A minibinder against a bacterial DUF1844 domain

Let us begin with a tyrosine. It sat on a helix of our target, a bacterial DUF1844 domain-containing protein, where side chains from two helices of a 69-residue minibinder gathered around its ring. All the structures and outcomes here were computed, and none was measured in an assay.

The target: MAGCHKGDCGLSFGGAFMEEEQEDNPNYQFMSLVYSLSQTAMMQLGKITNPLTGKMERNIVQAKATIDMMEMLKEKTKGNLTRTEEKMILTNLSNLYLNYSDEVNKEPAQPDKPGSEKQEEKK

The starting binder: PPNYFADMSREQYRERIREGRRQARRARGERAEYLRFFASEVEFFLAGGKPHEAALDNAMQMLEIALRQ

In silico complex, binder last:
């Protein structure tokens, strides 16, 4: 039987030799939600292209709101996550905070040399 | 920010995509859908090249979570 966790062949059994602790089975919807929020924040930071528009669109205020939502999700689920789930949300938050800090601490990206445009005003 | 898969070649990514799809055919329910979804996410961002390196890394982390089950 797959998933055995007795010392025998890994058959199920609590006790002396489990290497397998009931499997750290993540809730896949939770994992997908964390991923979706992470990708949204990264798009809002201008770090990845928006797949619906094909453009990189940077909005630091929205990125912060998305990161705050993920922080709230972490707090609301505290004590109720498997190890895999907790590791995922913590890793993603850490990555988002680093990327947010990078973007907040610099001016809007400079396209490159002048001579190319004039985004004169407007925006 | 860390890039957990920075040393993977494009062919190595493709191998993981294929493995994800192979496992999805054997899995059921939400795990199968997750594997299919994230194999496609990795494939999408792999095709996007350098601008999507962080997104590729994140999608690959998600796929690997299920591949290790």
């Amino acid at each position: 039987m797959a998933g055995c966790h007795k010392g025998d062949c890994g058959l199920s059994f609590g006790g002396a030799f489990m290497e397998e602790e009931q499997e750290d089975n993540p809730n896949y919807q939770f994992m997908s939600l964390v991923y979706s929020l992470s990708q949204t924040a990264m798009m809002q930071l201008g770090k990845i292209t928006n797949p619906l528009t094909g453009k990189m669109e940077r909005n630091i205020v929205q990125a912060k709101a998305t990161i705050d939502m993920m922080e709230m999700l972490k707090e609301k689920t505290k004590g109720n996550l498997t190890r895999t789930e907790e590791k995922m949300i913590l890793t993603n938050l850490s990555n988002l905070y680093l990327n947010y800090s990078d973007e907040v601490n610099k001016e809007p990206a400079q396209p490159d040399k002048p001579g190319s445009e004039k985004q004169e005003e407007k925006k | 920010p860390p890039n957990y898969f920075a040393d993977m070649s494009r062919e190595q990514y493709r191998e993981r995509i294929r493995e994800g799809r192979r496992q999805a055919r054997r899995a059921r329910g939400e795990r199968a859908e997750y594997l299919r979804f994230f194999a496609s996410e990795v494939e999408f961002f792999l095709a996007g090249g350098k601008p999507h390196e962080a997104a590729l890394d994140n999608a690959m982390q998600m796929l690997e979570i299920a591949l290790r089950q």

That tyrosine was the target's Tyr35. The binder's second helix met it with Phe37, Phe38 and Glu41, the last through a hydrogen bond, and the third helix added Asn58, Ala59 and Met62. Nearby lay the target's Tyr28, Met31 and Met88. A script chose swaps in the binder, and each candidate was built on, and compared with, the best design so far.

Candidate 1. We start with F38K/N58L, and the predicted verdict was a large loss. The binder's Phe38 and Asn58 had both rested on the target's Tyr35, with Asn58 also hydrogen bonding to the target's Gln39. Afterwards, the binder could not be placed reliably. Lysine brought charge to a nonpolar contact and leucine could not make the hydrogen bond, so either may have hurt.

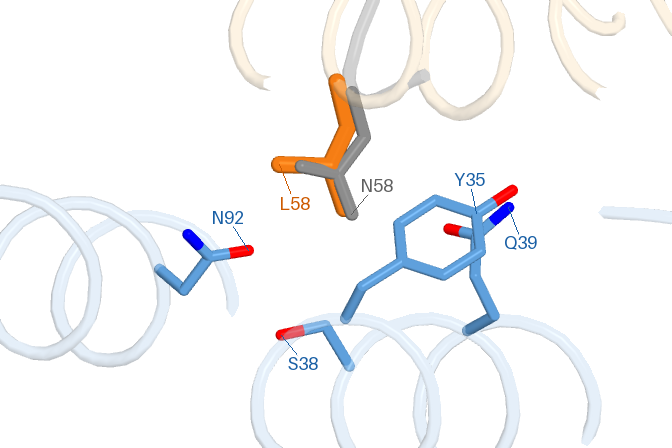
N58L, overlaid on the earlier pose near the target's Tyr35 and Gln39, with the old side chain gray, the new one orange and target residues blue. In every panel, a dashed line is a polar contact in that particular model; only those that persist from model to model count as bonds in the text.

Candidate 2. What M62F did to predicted binding was strengthen it. On the binder's third helix, Met62 had lain against the target's Met31, Tyr35 and Met88. Phenylalanine kept those partners and reached the target's Val34 and Asn92 too, although the binder's Asn58 lost its hydrogen bond. A broad, rigid ring probably filled this largely nonpolar hollow better than a flexible chain. The swap was carried forward.

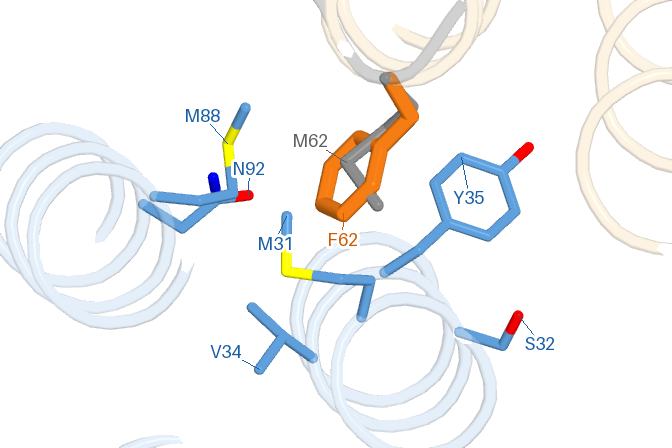
M62F among the target's Met31, Val34, Tyr35, Met88 and Asn92.

Candidate 3. With E30D/Q61F applied, binding was expected to be greatly reduced. The binder's Glu30 had leaned on the target's Tyr28, while its Gln61 only grazed the target's Met88 and Thr91. No dependable pose emerged, so we cannot say whether the shorter acid, the bulky ring or both were responsible.

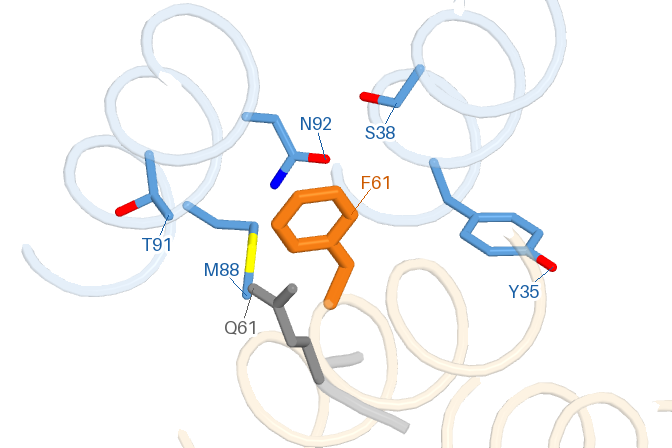
Q61F, overlaid on the earlier pose near the target's Met88, Thr91 and Asn92.

Candidate 4. F38M/A66I was evaluated next, and the computed call was favorable. The binder's Met38 took over the contact with the target's Tyr35. Near the end of the third helix, Ala66 had scarcely reached the target's Tyr28, whereas isoleucine settled against it, plausibly covering more of the ring. Elsewhere, the binder's Glu30 gained a hydrogen bond to the target's Gln29 and its Pro51 met the target's Met56, while its Phe37 left the target's Tyr35. Neither swap can take the credit alone. Both joined M62F in the best design so far.

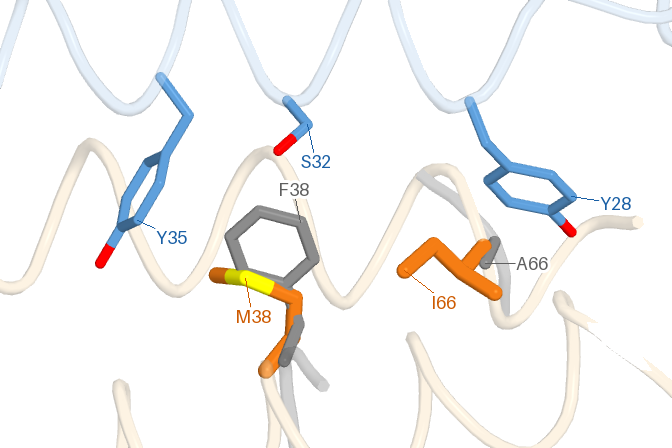
F38M/A66I beside the target's Tyr28, Ser32 and Tyr35.

Candidate 5. As for P1M/N58S, the binder was predicted to hold on far more loosely. Its Pro1 had just brushed the target's Asn95, and methionine found no lasting partner. Its Asn58, whose hydrogen bond was back in the best design so far, had touched the target's Tyr35 and Gln39. Serine gave up both and bonded to the target's Asn92. The binder's His52 also lost its hydrogen bonds to the target's Thr49. Position 58 looked the likelier cause.

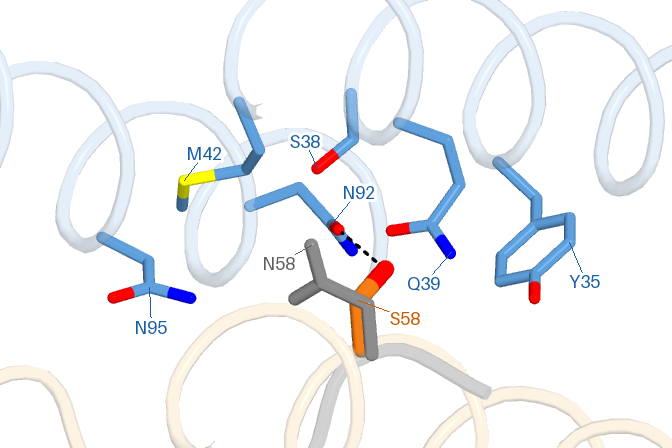
N58S near the target's Tyr35, Gln39 and Asn92.

Candidate 6. For F44Y, the modelled verdict was neutral. The binder's Phe44, on the second helix, had no stable contact by this stage, and tyrosine only skimmed the target's Pro51. The added hydroxyl apparently had little to do out on the rim. The swap was not kept.

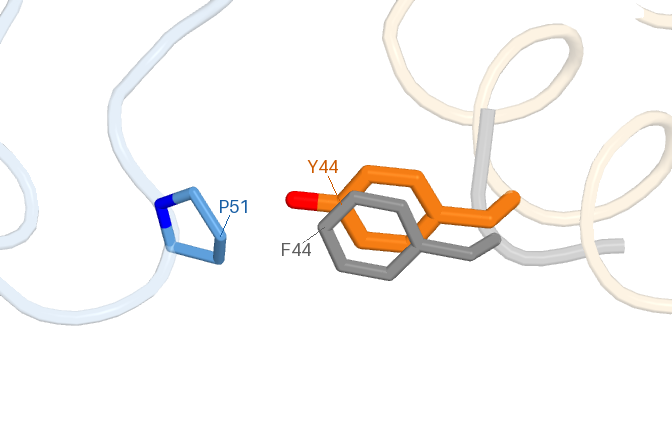
F44Y beside the target's Pro51.

Candidate 7. What E41L/P51I did to predicted binding was weaken it severely. The binder's Glu41 had both lain against the target's Tyr35 and hydrogen bonded to it, and the binder's Pro51, in a loop, had touched the target's Met56. The variant found no credible placement. Leucine cannot accept a bond from a tyrosine hydroxyl, and replacing proline may have loosened the loop.

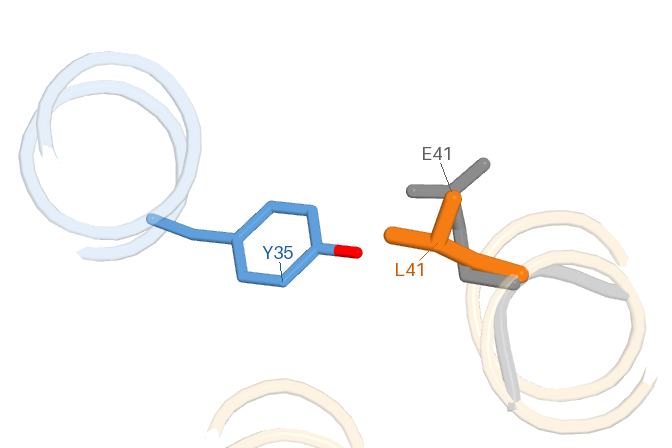
E41L, overlaid on the earlier pose beside the target's Tyr35.

Candidate 8. With A54N applied, modelled binding was reduced. On the binder's third helix, alanine and asparagine alike touched the target's Met42. The losses came elsewhere, as the binder's Glu30, Pro51 and His52 gave up contacts with the target's Gln29, Met56 and Thr49, respectively. The local contact did not explain the result.

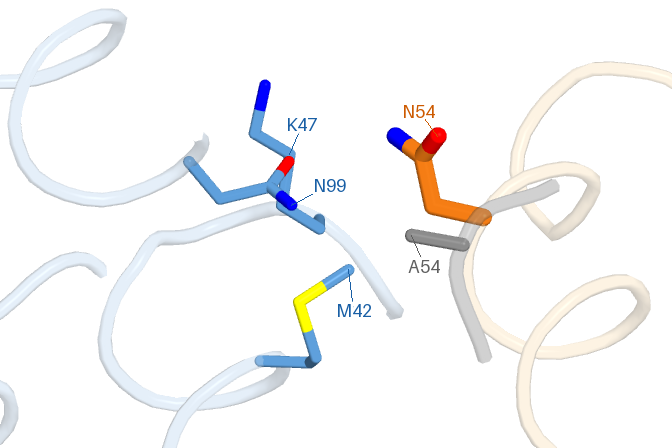
A54N near the target's Met42, Lys47 and Asn99.

Candidate 9. N58S was evaluated on its own, and the prediction was strongly unfavorable. Serine again exchanged the target's Tyr35 and Gln39 for Asn92, and the backbone of the binder's Ala55 lost its hydrogen bond to the target's Gln39. This swap was therefore enough for a large loss without P1M. Serine was probably too short to do asparagine's job, and its new hydrogen bond did not compensate.

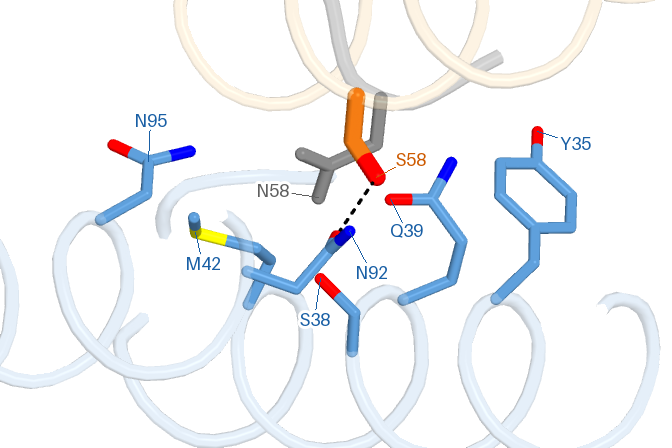
N58S with the target's Tyr35, Ser38, Gln39 and Asn92.

Candidate 10. Turning to E41L/A55Q, the predicted grip was much looser. The binder's Glu41 had bonded to the target's Tyr35, and its Ala55 had nestled against the target's Ile48, with its backbone bonded to the target's Gln39. No trustworthy pose remained. Glutamine may have crowded that close approach, but the loss of the acid could equally account for the result.

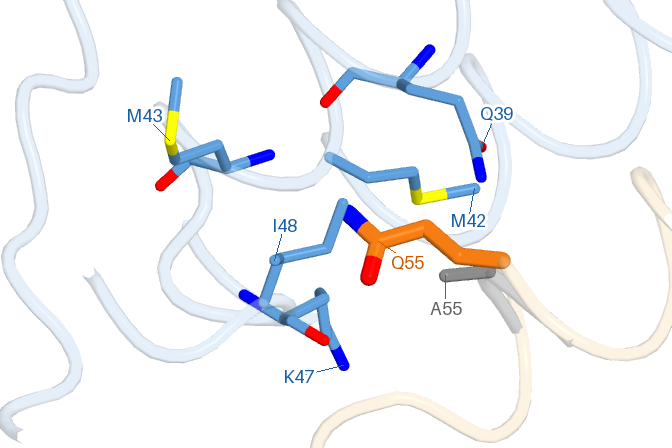
A55Q, overlaid on the earlier pose near the target's Gln39, Met42 and Ile48.

Candidate 11. For R31W/N58Y, the computed verdict was a heavy loss. The binder's Arg31 had lain along the target's Tyr28, and its Asn58 had linked the target's Tyr35 and Gln39. With large rings in both places, the binding mode was uncertain. Crowding is a reasonable guess, though neither swap was isolated.

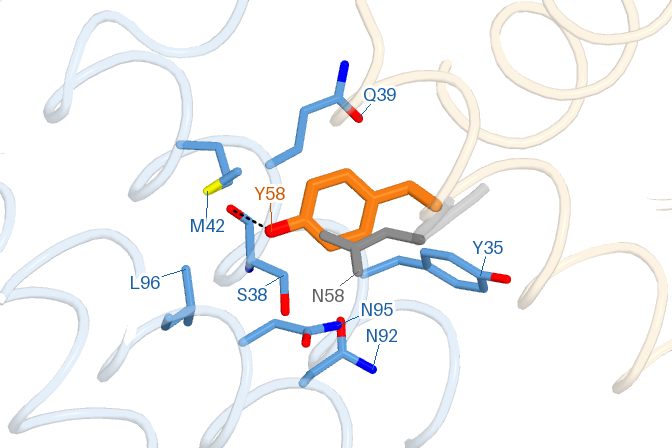
N58Y near the target's Tyr35, Gln39, Met42 and Asn92.

Candidate 12. What E30Y/I65Q did to expected binding was weaken it sharply. The binder's Glu30 had engaged the target's Tyr28 and Gln29, while its Ile65 sat against the target's Met31, Thr84 and Met88. The variant could not be positioned with confidence. A polar amide probably suited that greasy patch poorly, and the missing acid may have mattered too.

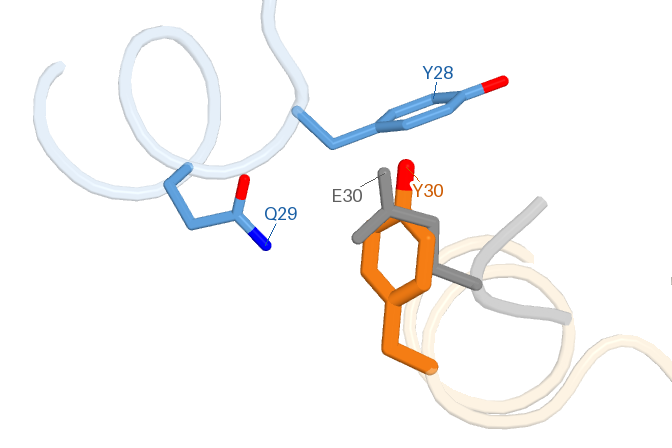
E30Y, overlaid on the earlier pose beside the target's Tyr28 and Gln29.

Candidate 13. With E41D/I66R applied, predicted binding fell steeply, and the pose was again unresolved. Aspartate kept the charge of the binder's Glu41 but, being shorter, may not have reached the target's Tyr35. Arginine put a long, charged chain where the binder's Ile66 had covered the target's Tyr28. Their effects could not be separated.

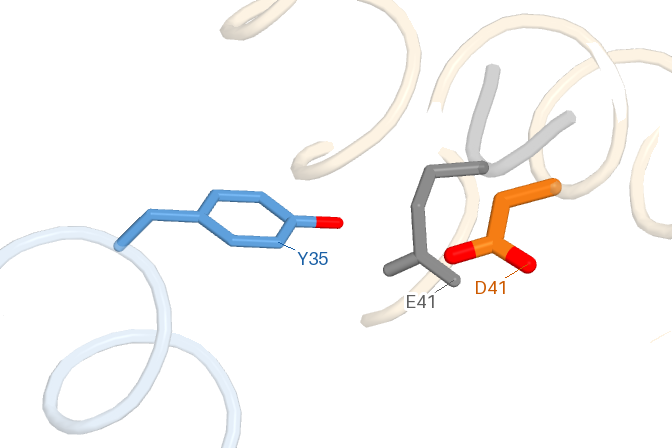
E41D, overlaid on the earlier pose beside the target's Tyr35.

Candidate 14. I65L was evaluated, and the modelled call was unfavorable. Leucine at this binder position kept the target's Thr84 and Met88 but lost Met31. Other contacts shuffled, and a new hydrogen bond from the binder's Asn58 to the target's Ser38 did not make up the difference. These side chains are isomers, so shape probably mattered, with isoleucine's earlier branch fitting better.

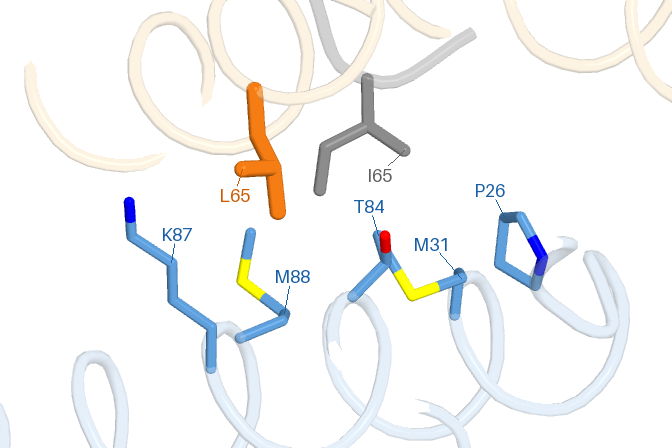
I65L near the target's Met31, Thr84 and Met88.

Candidate 15. As for E30K/F62M, the binder was expected to bind more loosely. Its Lys30 stayed on the target's Tyr28 but lacked glutamate's hydrogen bond to Gln29. Its Met62 kept the target's Tyr35 and Met88, trading Met31 and Ser32 for Thr91 and Asn92. That agreed with the earlier preference for phenylalanine, although the charge reversal may have contributed.

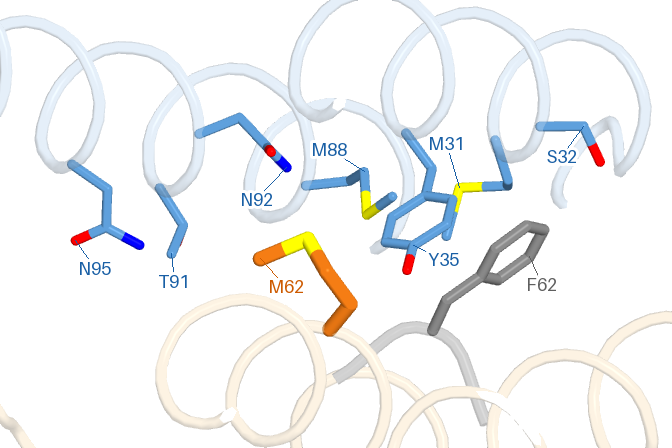
F62M among the target's Met31, Tyr35, Met88, Thr91 and Asn92.

Candidate 16. For F62W, the predicted verdict was a loss. Tryptophan kept the target's Met31, Tyr35 and Met88, left Ser32, reached Val34 and hydrogen bonded to Asn92. Farther away, though, the binder's Pro51, His52 and Ala54 lost contacts with the target's Met56, Thr49 and Met42, respectively. The larger ring may have nudged the binder out of its seat, so richer local contacts did not mean a better design.

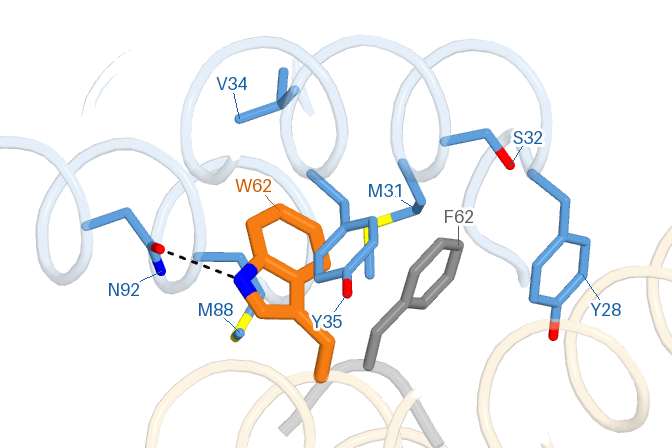
F62W among the target's Met31, Val34, Tyr35, Met88 and Asn92.

Candidate 17. What A54H did to computed binding was leave it about the same. Histidine retained the target's Met42 and reached Asn99, while the binder's His52 lost a hydrogen bond to the target's Thr49. There was evidently room here, so size alone could not explain the result with asparagine. Alanine stayed.

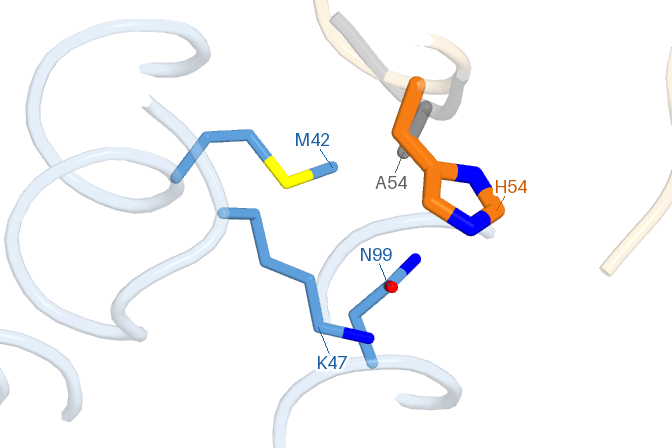
A54H near the target's Met42, Lys47 and Asn99.

Candidate 18. With M38F/P51I applied, binding was predicted to be much reduced. The binder's restored Phe38 still touched the target's Tyr35, but its Ile51 let go of the target's Met56, and the whole pose moved. The binder's Ala54, Ala55 and Asn58 lost contacts with the target's Met42, Gln39 and Tyr35, respectively. Phenylalanine had been accommodated in earlier designs, which casts suspicion on the loop swap without proving it responsible.

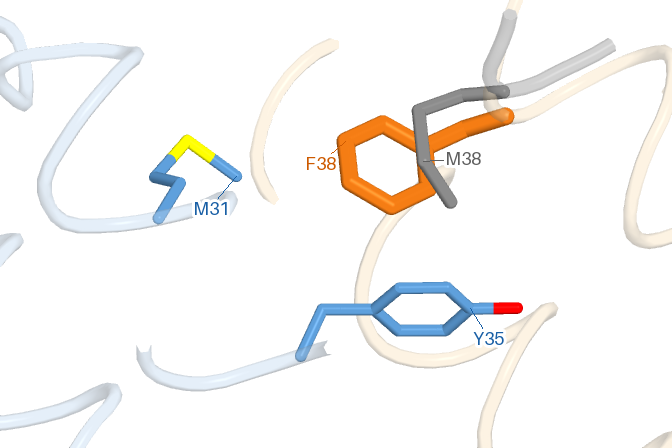
M38F beside the target's Met31 and Tyr35.

Candidate 19. P51D/I66L was evaluated, and the computed call was unfavorable. The binder's Leu66 still met the target's Tyr28, but its Asp51 merely brushed the target's Lys47, Ile48 and Met56. An acid was probably a poor substitute for proline against methionine, although leucine's different shape could also have counted.

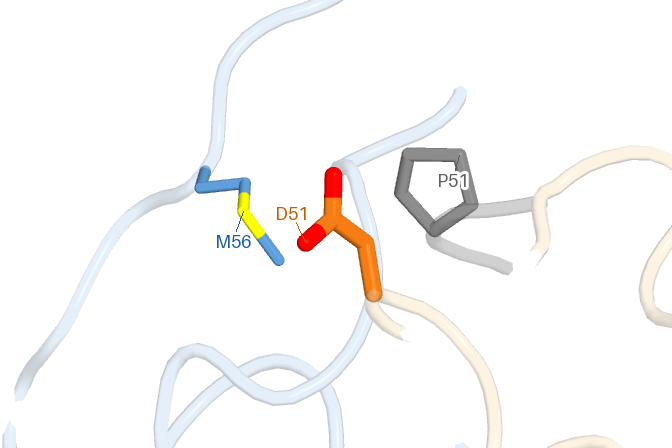
P51D beside the target's Met56.

The best design overall was candidate 4, carrying F38M/M62F/A66I. It was predicted to bind far better than the starting design, with a confidently modelled interface.

Its sequence: PPNYFADMSREQYRERIREGRRQARRARGERAEYLRFMASEVEFFLAGGKPHEAALDNAMQFLEIILRQ

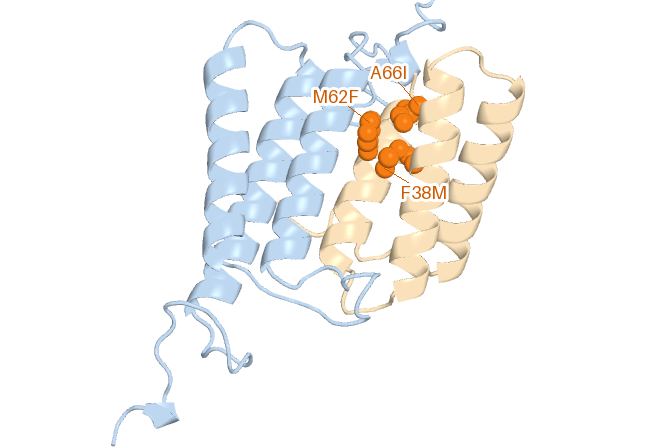
The final complex, with the target pale blue, the binder pale orange and the side chains that differ from the start as orange spheres.

So what did this target want? The predictions favored surrounding its Tyr35 with both nonpolar and polar partners: the binder's Met38 and Phe62 for packing, Glu41 for a hydrogen bond, and Asn58 to link the ring to the target's Gln39. Against the target's Met31 and Met88, they preferred phenylalanine at binder position 62 to methionine or tryptophan, and isoleucine at 65 to leucine. The target's Tyr28 was well served by the binder's Glu30, Arg31 and Ile66, and the far end of the site by the binder's Pro51, His52 and small Ala55.

The predictions argued most clearly against serine at binder position 58, and also against asparagine at 54. Every candidate replacing the binder's Glu30, Glu41 or Pro51 fared worse, though always with a second swap alongside. Tyrosine at 44 and histidine at 54 were tolerated without benefit. Above all, the predictions favored side chains that filled the nonpolar patch while preserving the polar contacts around it.